# Minibinder recognition of a bacterial acylphosphatase

The target was a bacterial acylphosphatase.

Target sequence: MADREAHVIVSGRVQGVWFRASTKEAADRVGARGWVRNLPDGRVEALIQGSEEQVRAVIDFMKVGPPGARVEDIQVVWKEPDQVYDSFSITYA

Starting minibinder: MLEELKKAFKKAKKQAKEEGKYSEEFLEILDEIERELDKISEENAEKAREFFYKLAKKAREKVKSVSEKIENAIFLILAFAKGEDFSESLKNYQ

All structures here were modeled, and every effect on binding is an estimate drawn from them that no experiment has checked.

## Around the target's W18

The first variant, R60→M in helix 3 of the binder, was predicted to bind more tightly than the starting design. R60 had lain against the target's W18, hydrogen-bonded to its S22 and formed a salt bridge with its E25. Methionine kept only the contact with W18. Its flexible, nonpolar side chain suits an aromatic ring, and the arginine's polar bonds may not have repaid the cost of drawing a charge out of water. This variant became the reference, the best design so far and the base for further mutations.

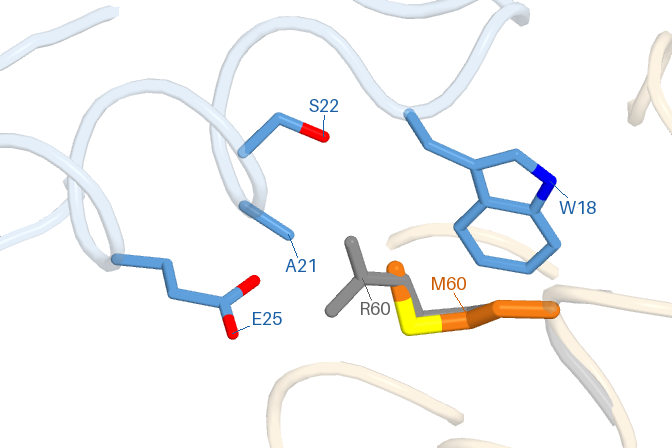
R60→M with the target's W18, A21, S22 and E25; in the close-ups, the old side chain is gray, the new one orange and target residues blue. The close-ups each come from a single predicted structure, whose polar contacts are dashed; the discussion ignores those that don't recur across predictions.

V66→G, in the binder loop between helices 3 and 4, was predicted to diminish binding sharply. V66 had made a backbone-to-backbone hydrogen bond with the target's G16 and rested against both G16 and W18. The variant could not be placed reliably on the target, so its contacts were unknown. Glycine can make the same backbone bond, but it offers W18 no side chain and may have left the loop too flexible.

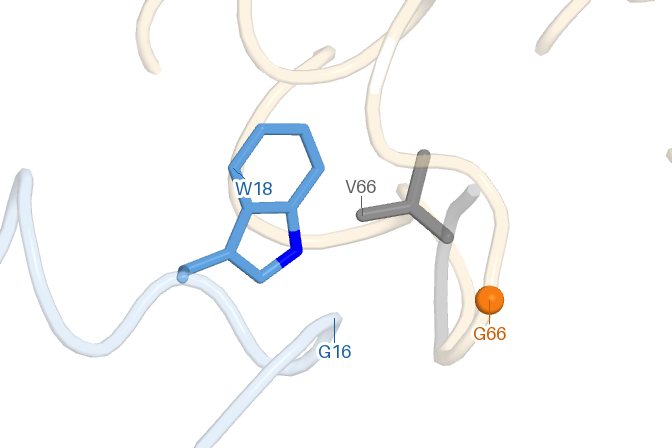
V66→G, laid onto the reference's pose, with the target's G16 and W18.

With K64→P in the same loop, predicted binding was essentially unchanged. The lysine had leaned on the target's G68, whereas proline only grazed G16, V17, W18 and G68. The binder's V66 also stopped packing against G16. The loop apparently tolerated both proline's rigidity and these small losses, but the mutation was not kept.

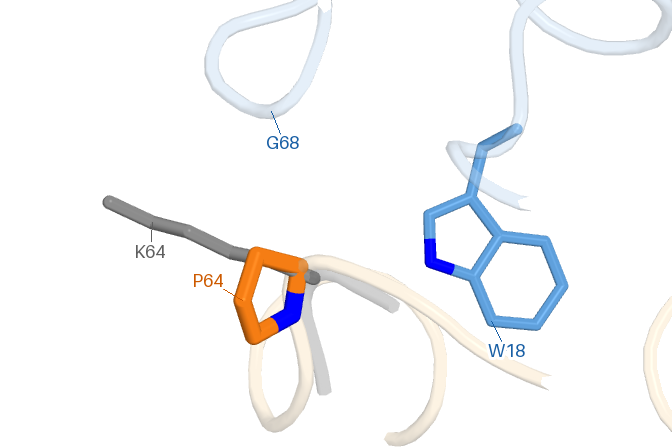
K64→P beside the target's W18 and G68.

The E71→Y variant, altered in helix 4, was far less likely to bind, by the model. E71 had hydrogen-bonded to the backbone of the target's W18, packed against that residue and formed a salt bridge with R20. No dependable binding geometry emerged with tyrosine. A bulky, neutral ring probably could not replace a carboxylate that engaged a backbone and a positive side chain at once.

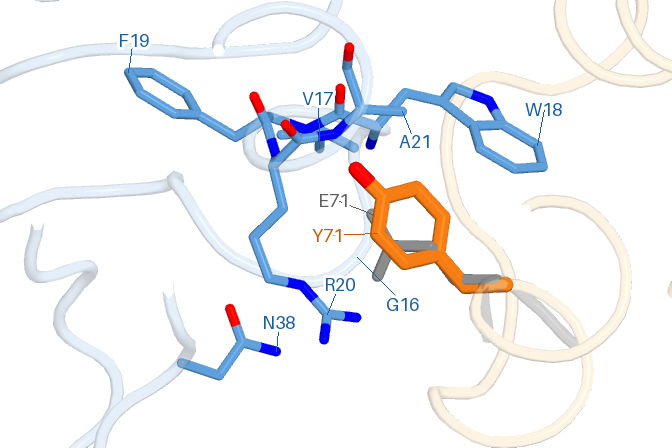
E71→Y, superimposed on the reference's pose, with target residues G16 through A21 and N38.

## The flanks near the target's Y92 and D28

E88→Q, in helix 5 of the binder, made no appreciable difference to predicted binding. Neither the glutamate nor the glutamine held a lasting contact with the target, so removing the charge had little to disturb in this setting. The reference kept E88.

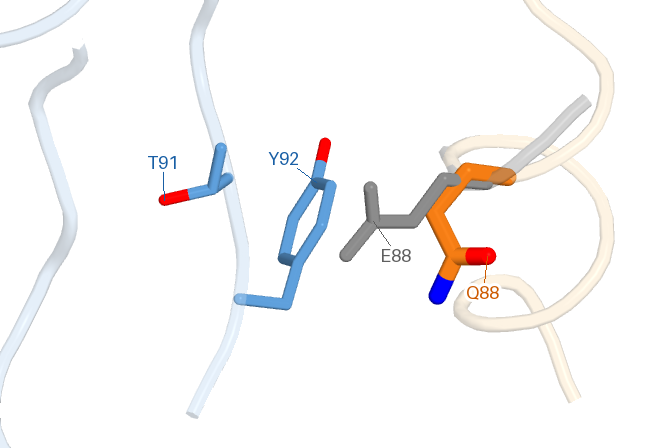
E88→Q near the target's T91 and Y92.

K82→F, in helix 4, gave a much poorer predicted binder. In the reference, K82 formed a salt bridge with the target's D28, while phenylalanine found no consistent partner. An aromatic ring is a poor match for an acidic neighbor, and exposing it to water may have added to the penalty.

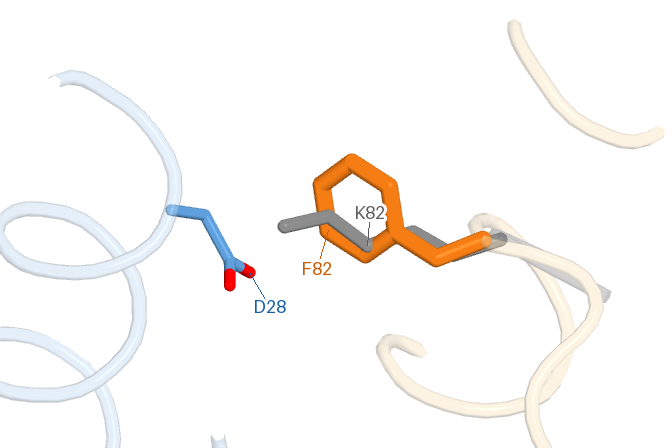
K82→F and the target's D28.

Predicted binding was reduced by E84→W, in the loop after helix 4. E84 had formed a salt bridge with the target's K24, although it also sat near the like charge of D28. Tryptophan simply packed against K24. Elsewhere, the binder's E71 gained a hydrogen bond to the backbone of the target's G16, but V66 lost its packing on G16 and K82 its bridge to D28. The lost charge pairs seem to have outweighed the new contacts and any relief from repulsion.

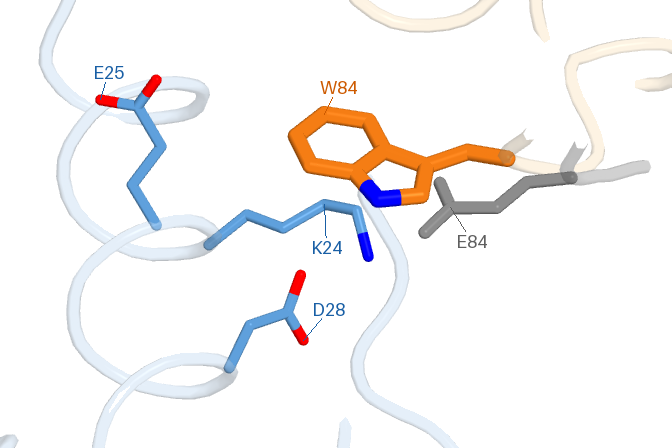
E84→W facing the target's K24, E25 and D28.

## The target's G16–R20 stretch and nearby sites

E71→W, back in helix 4, was predicted to bind far more weakly than the reference. The model found no convincing placement for this variant. Like tyrosine, tryptophan lacked the carboxylate that had joined the binder to the target's W18 backbone and R20. Although the target presented an aromatic residue here, a second ring appeared to be no substitute for those polar bonds.

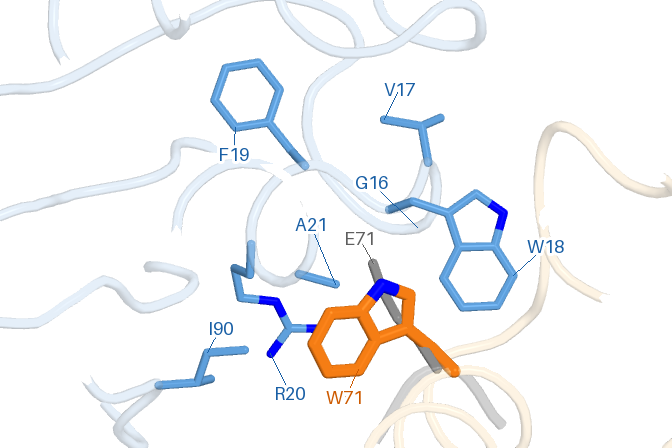
E71→W with target residues G16 through A21 and I90.

V66→H, in the loop before helix 4, also made a far poorer predicted binder. Its position on the target was too uncertain to show what replaced valine's contacts with G16 and W18. Histidine is larger and more polar than valine, while glycine is smaller and more flexible. Together the two results suggested that this site needed a compact, nonpolar side chain, perhaps to hold the backbone in place opposite the target's G16.

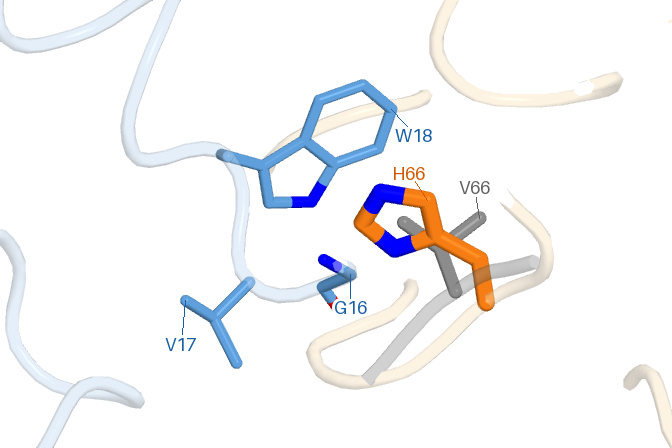
V66→H beside the target's G16, V17 and W18.

The double mutation E68→N + E84→K was predicted to diminish binding greatly. E68, in helix 4 of the binder, had hydrogen-bonded to the target's N38, and E84, in the loop beyond that helix, had paired with K24. The variant had no well-defined bound arrangement. The shorter asparagine might not have reached N38, and the new lysine would have faced a like charge in K24, despite a possible attraction to D28. Neither mutation was tested alone, so the loss could not be assigned to one.

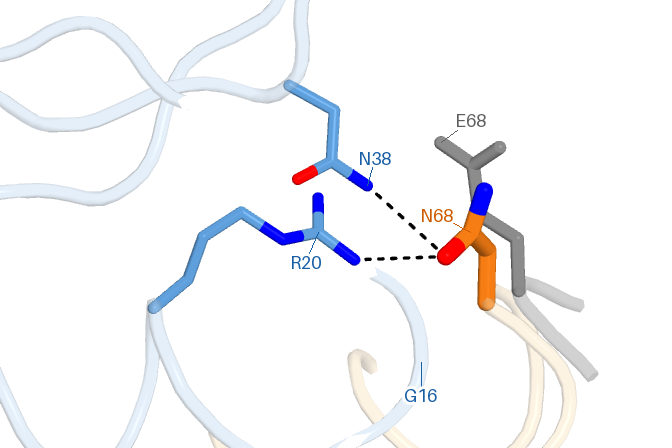
E68→N with the target's G16, R20 and N38.

## Opposite the target's A21 and E25

The variant carrying L78→Q in helix 4 was less likely to bind, by the model. Leucine had only brushed the target's A21, whereas glutamine made a hydrogen bond to E25. A new bond need not be a net gain, since both partners must give up bonds to water to form it. Leucine may also have supported the binder's own nonpolar packing, though the interface contacts alone did not explain the result.

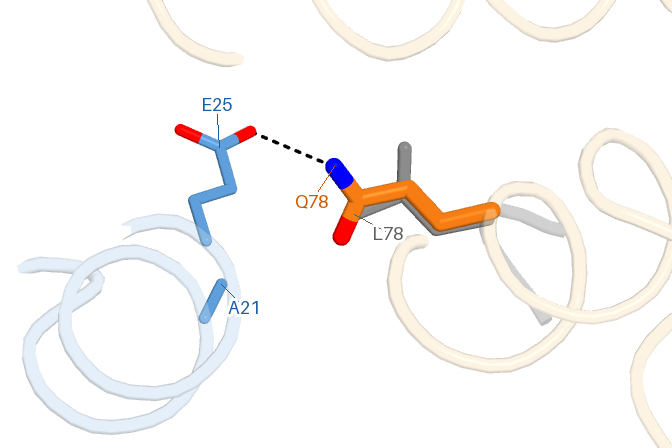
L78→Q near the target's A21 and E25.

Predicted binding fell steeply with K57→G, in helix 3. The lysine had formed a salt bridge with the target's E25, and glycine made no stable contact. The binder's K82 took up a bridge to E25, without making good the loss. With R60 already replaced, helix 3 may have depended on K57 for this pairing. Glycine also tends to destabilize helices, so a looser fold could have contributed.

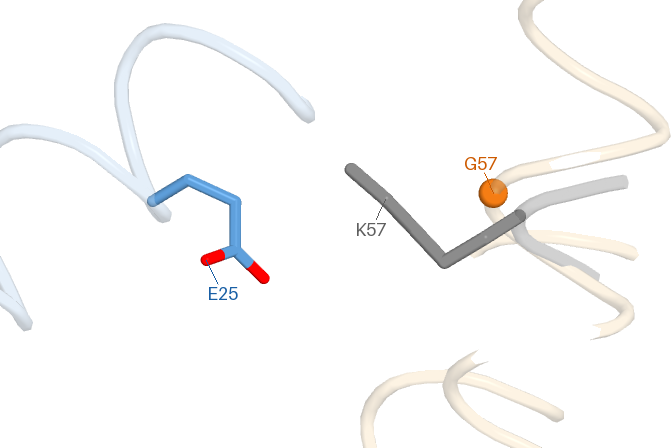
K57→G opposite the target's E25.

## From the target's W18 and R20 to Y92

N72→D, in helix 4, was predicted to boost binding. Asparagine had hydrogen-bonded to the target's R20 and packed against Y92. Aspartate, nearly identical in size, formed a salt bridge with R20 instead, joining the binder's E71 at that arginine. The added charge attraction probably outweighed the loss of the Y92 contact. The bridge between the binder's K82 and the target's D28 also disappeared, suggesting that its loss was not the whole explanation for K82→F. This variant, carrying R60→M + N72→D, became the reference.

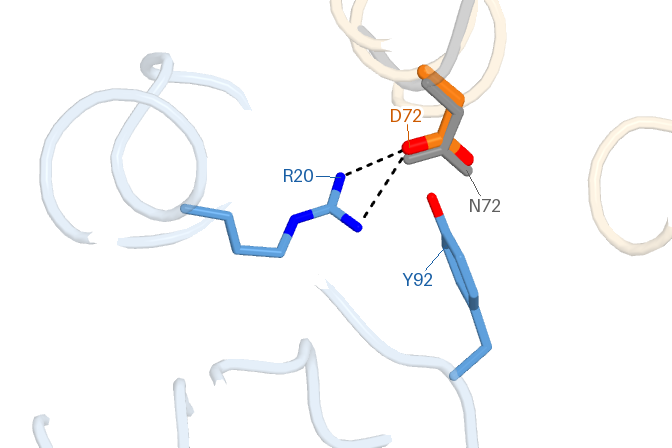
N72→D with the target's R20 and Y92.

The neighboring mutation E71→V was predicted to weaken binding severely. In the new reference, E71 packed against the target's G16 and W18 and retained its bonds to the W18 backbone and R20. The valine variant could not be positioned with any certainty. Because a small side chain fared as poorly as the two aromatic ones, excess bulk was unlikely to be the sole problem. The missing carboxylate was the common factor, and the binder's D72 apparently could not stand in for it.

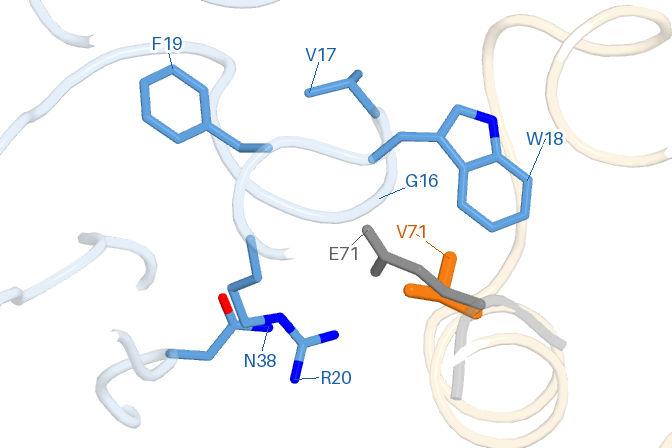
E71→V with target residues G16 through R20 and N38.

V63→T, in the loop after helix 3, left predicted binding about where it was. Threonine, branched like valine and similar in size, preserved both the backbone hydrogen bond to the target's W18 and the packing against it. The binder's K57 gained packing on the target's E25, and K82 recovered its bridge to D28, with no clear net benefit. Shape seemed to matter more here than a fully nonpolar surface. V63 was retained.

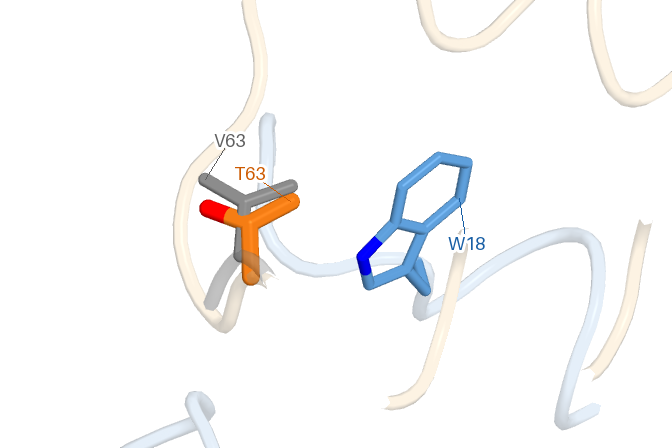
V63→T beside the target's W18.

F75→L + S89→M, in helices 4 and 5 respectively, produced a better predicted binder. F75 had packed against the target's R20, A21 and I90, and the smaller leucine kept the contacts with A21 and I90. S89 had only skimmed the target's I90 and Y92, whereas the longer methionine settled against Y92. The binder's D72 gained a hydrogen bond and packing with Y92, while V66 lost its packing on G16. Fuller coverage of the tyrosine was a plausible cause of the gain, but the two mutations' contributions could not be separated. Both were kept.

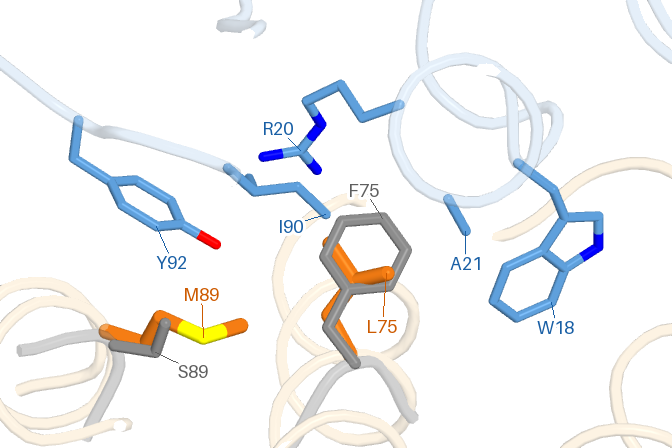
F75→L + S89→M with the target's W18, R20, A21, I90 and Y92.

## The assembled interface

The best design overall combined R60→M + N72→D + F75→L + S89→M. It was predicted to bind far more tightly than the starting design, and its interface was modeled with confidence. In this model, the binder's K82 again paired with the target's D28, and E88 hydrogen-bonded to the target's T91.

Final minibinder: MLEELKKAFKKAKKQAKEEGKYSEEFLEILDEIERELDKISEENAEKAREFFYKLAKKAMEKVKSVSEKIEDAILLILAFAKGEDFSEMLKNYQ

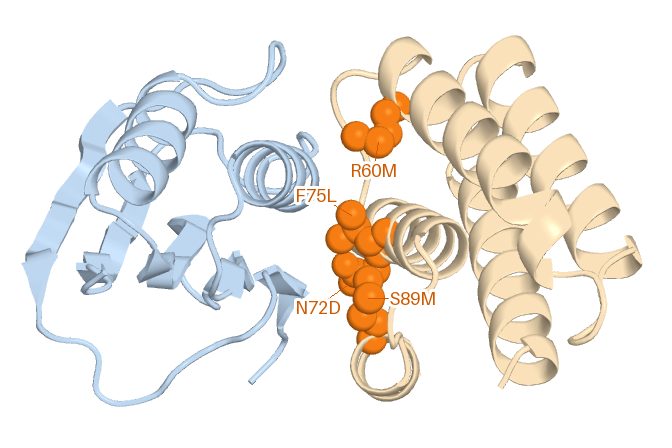
The whole final complex, with the target pale blue, the binder pale orange and the side chains that differ from the start as orange spheres.

## What the predictions favored

The predictions favored a largely nonpolar cradle for the target's W18, formed by the binder's M60, V63, V66 and I74, with backbone hydrogen bonds from V63 to W18 and from V66 to G16. Position 63 accepted threonine and position 64 proline, but position 66 preferred valine to either glycine or histidine.

The target's R20 called for acidic partners: glutamate at binder position 71, which also bonded to the target's backbone, and aspartate at 72. Along the charged flank, the models favored the binder's K57 opposite E25, K82 near D28 and E84 opposite K24. Nonpolar side chains suited the remaining surface, with the binder's L75 on A21 and I90 and its M89 on Y92, although those two were tested only together.

The changes to avoid, by these predictions, were aromatic residues or valine at binder position 71, aromatic residues in place of the charges at 82 and 84, glycine at 57, glutamine for the leucine at 78, and the combination E68→N + E84→K.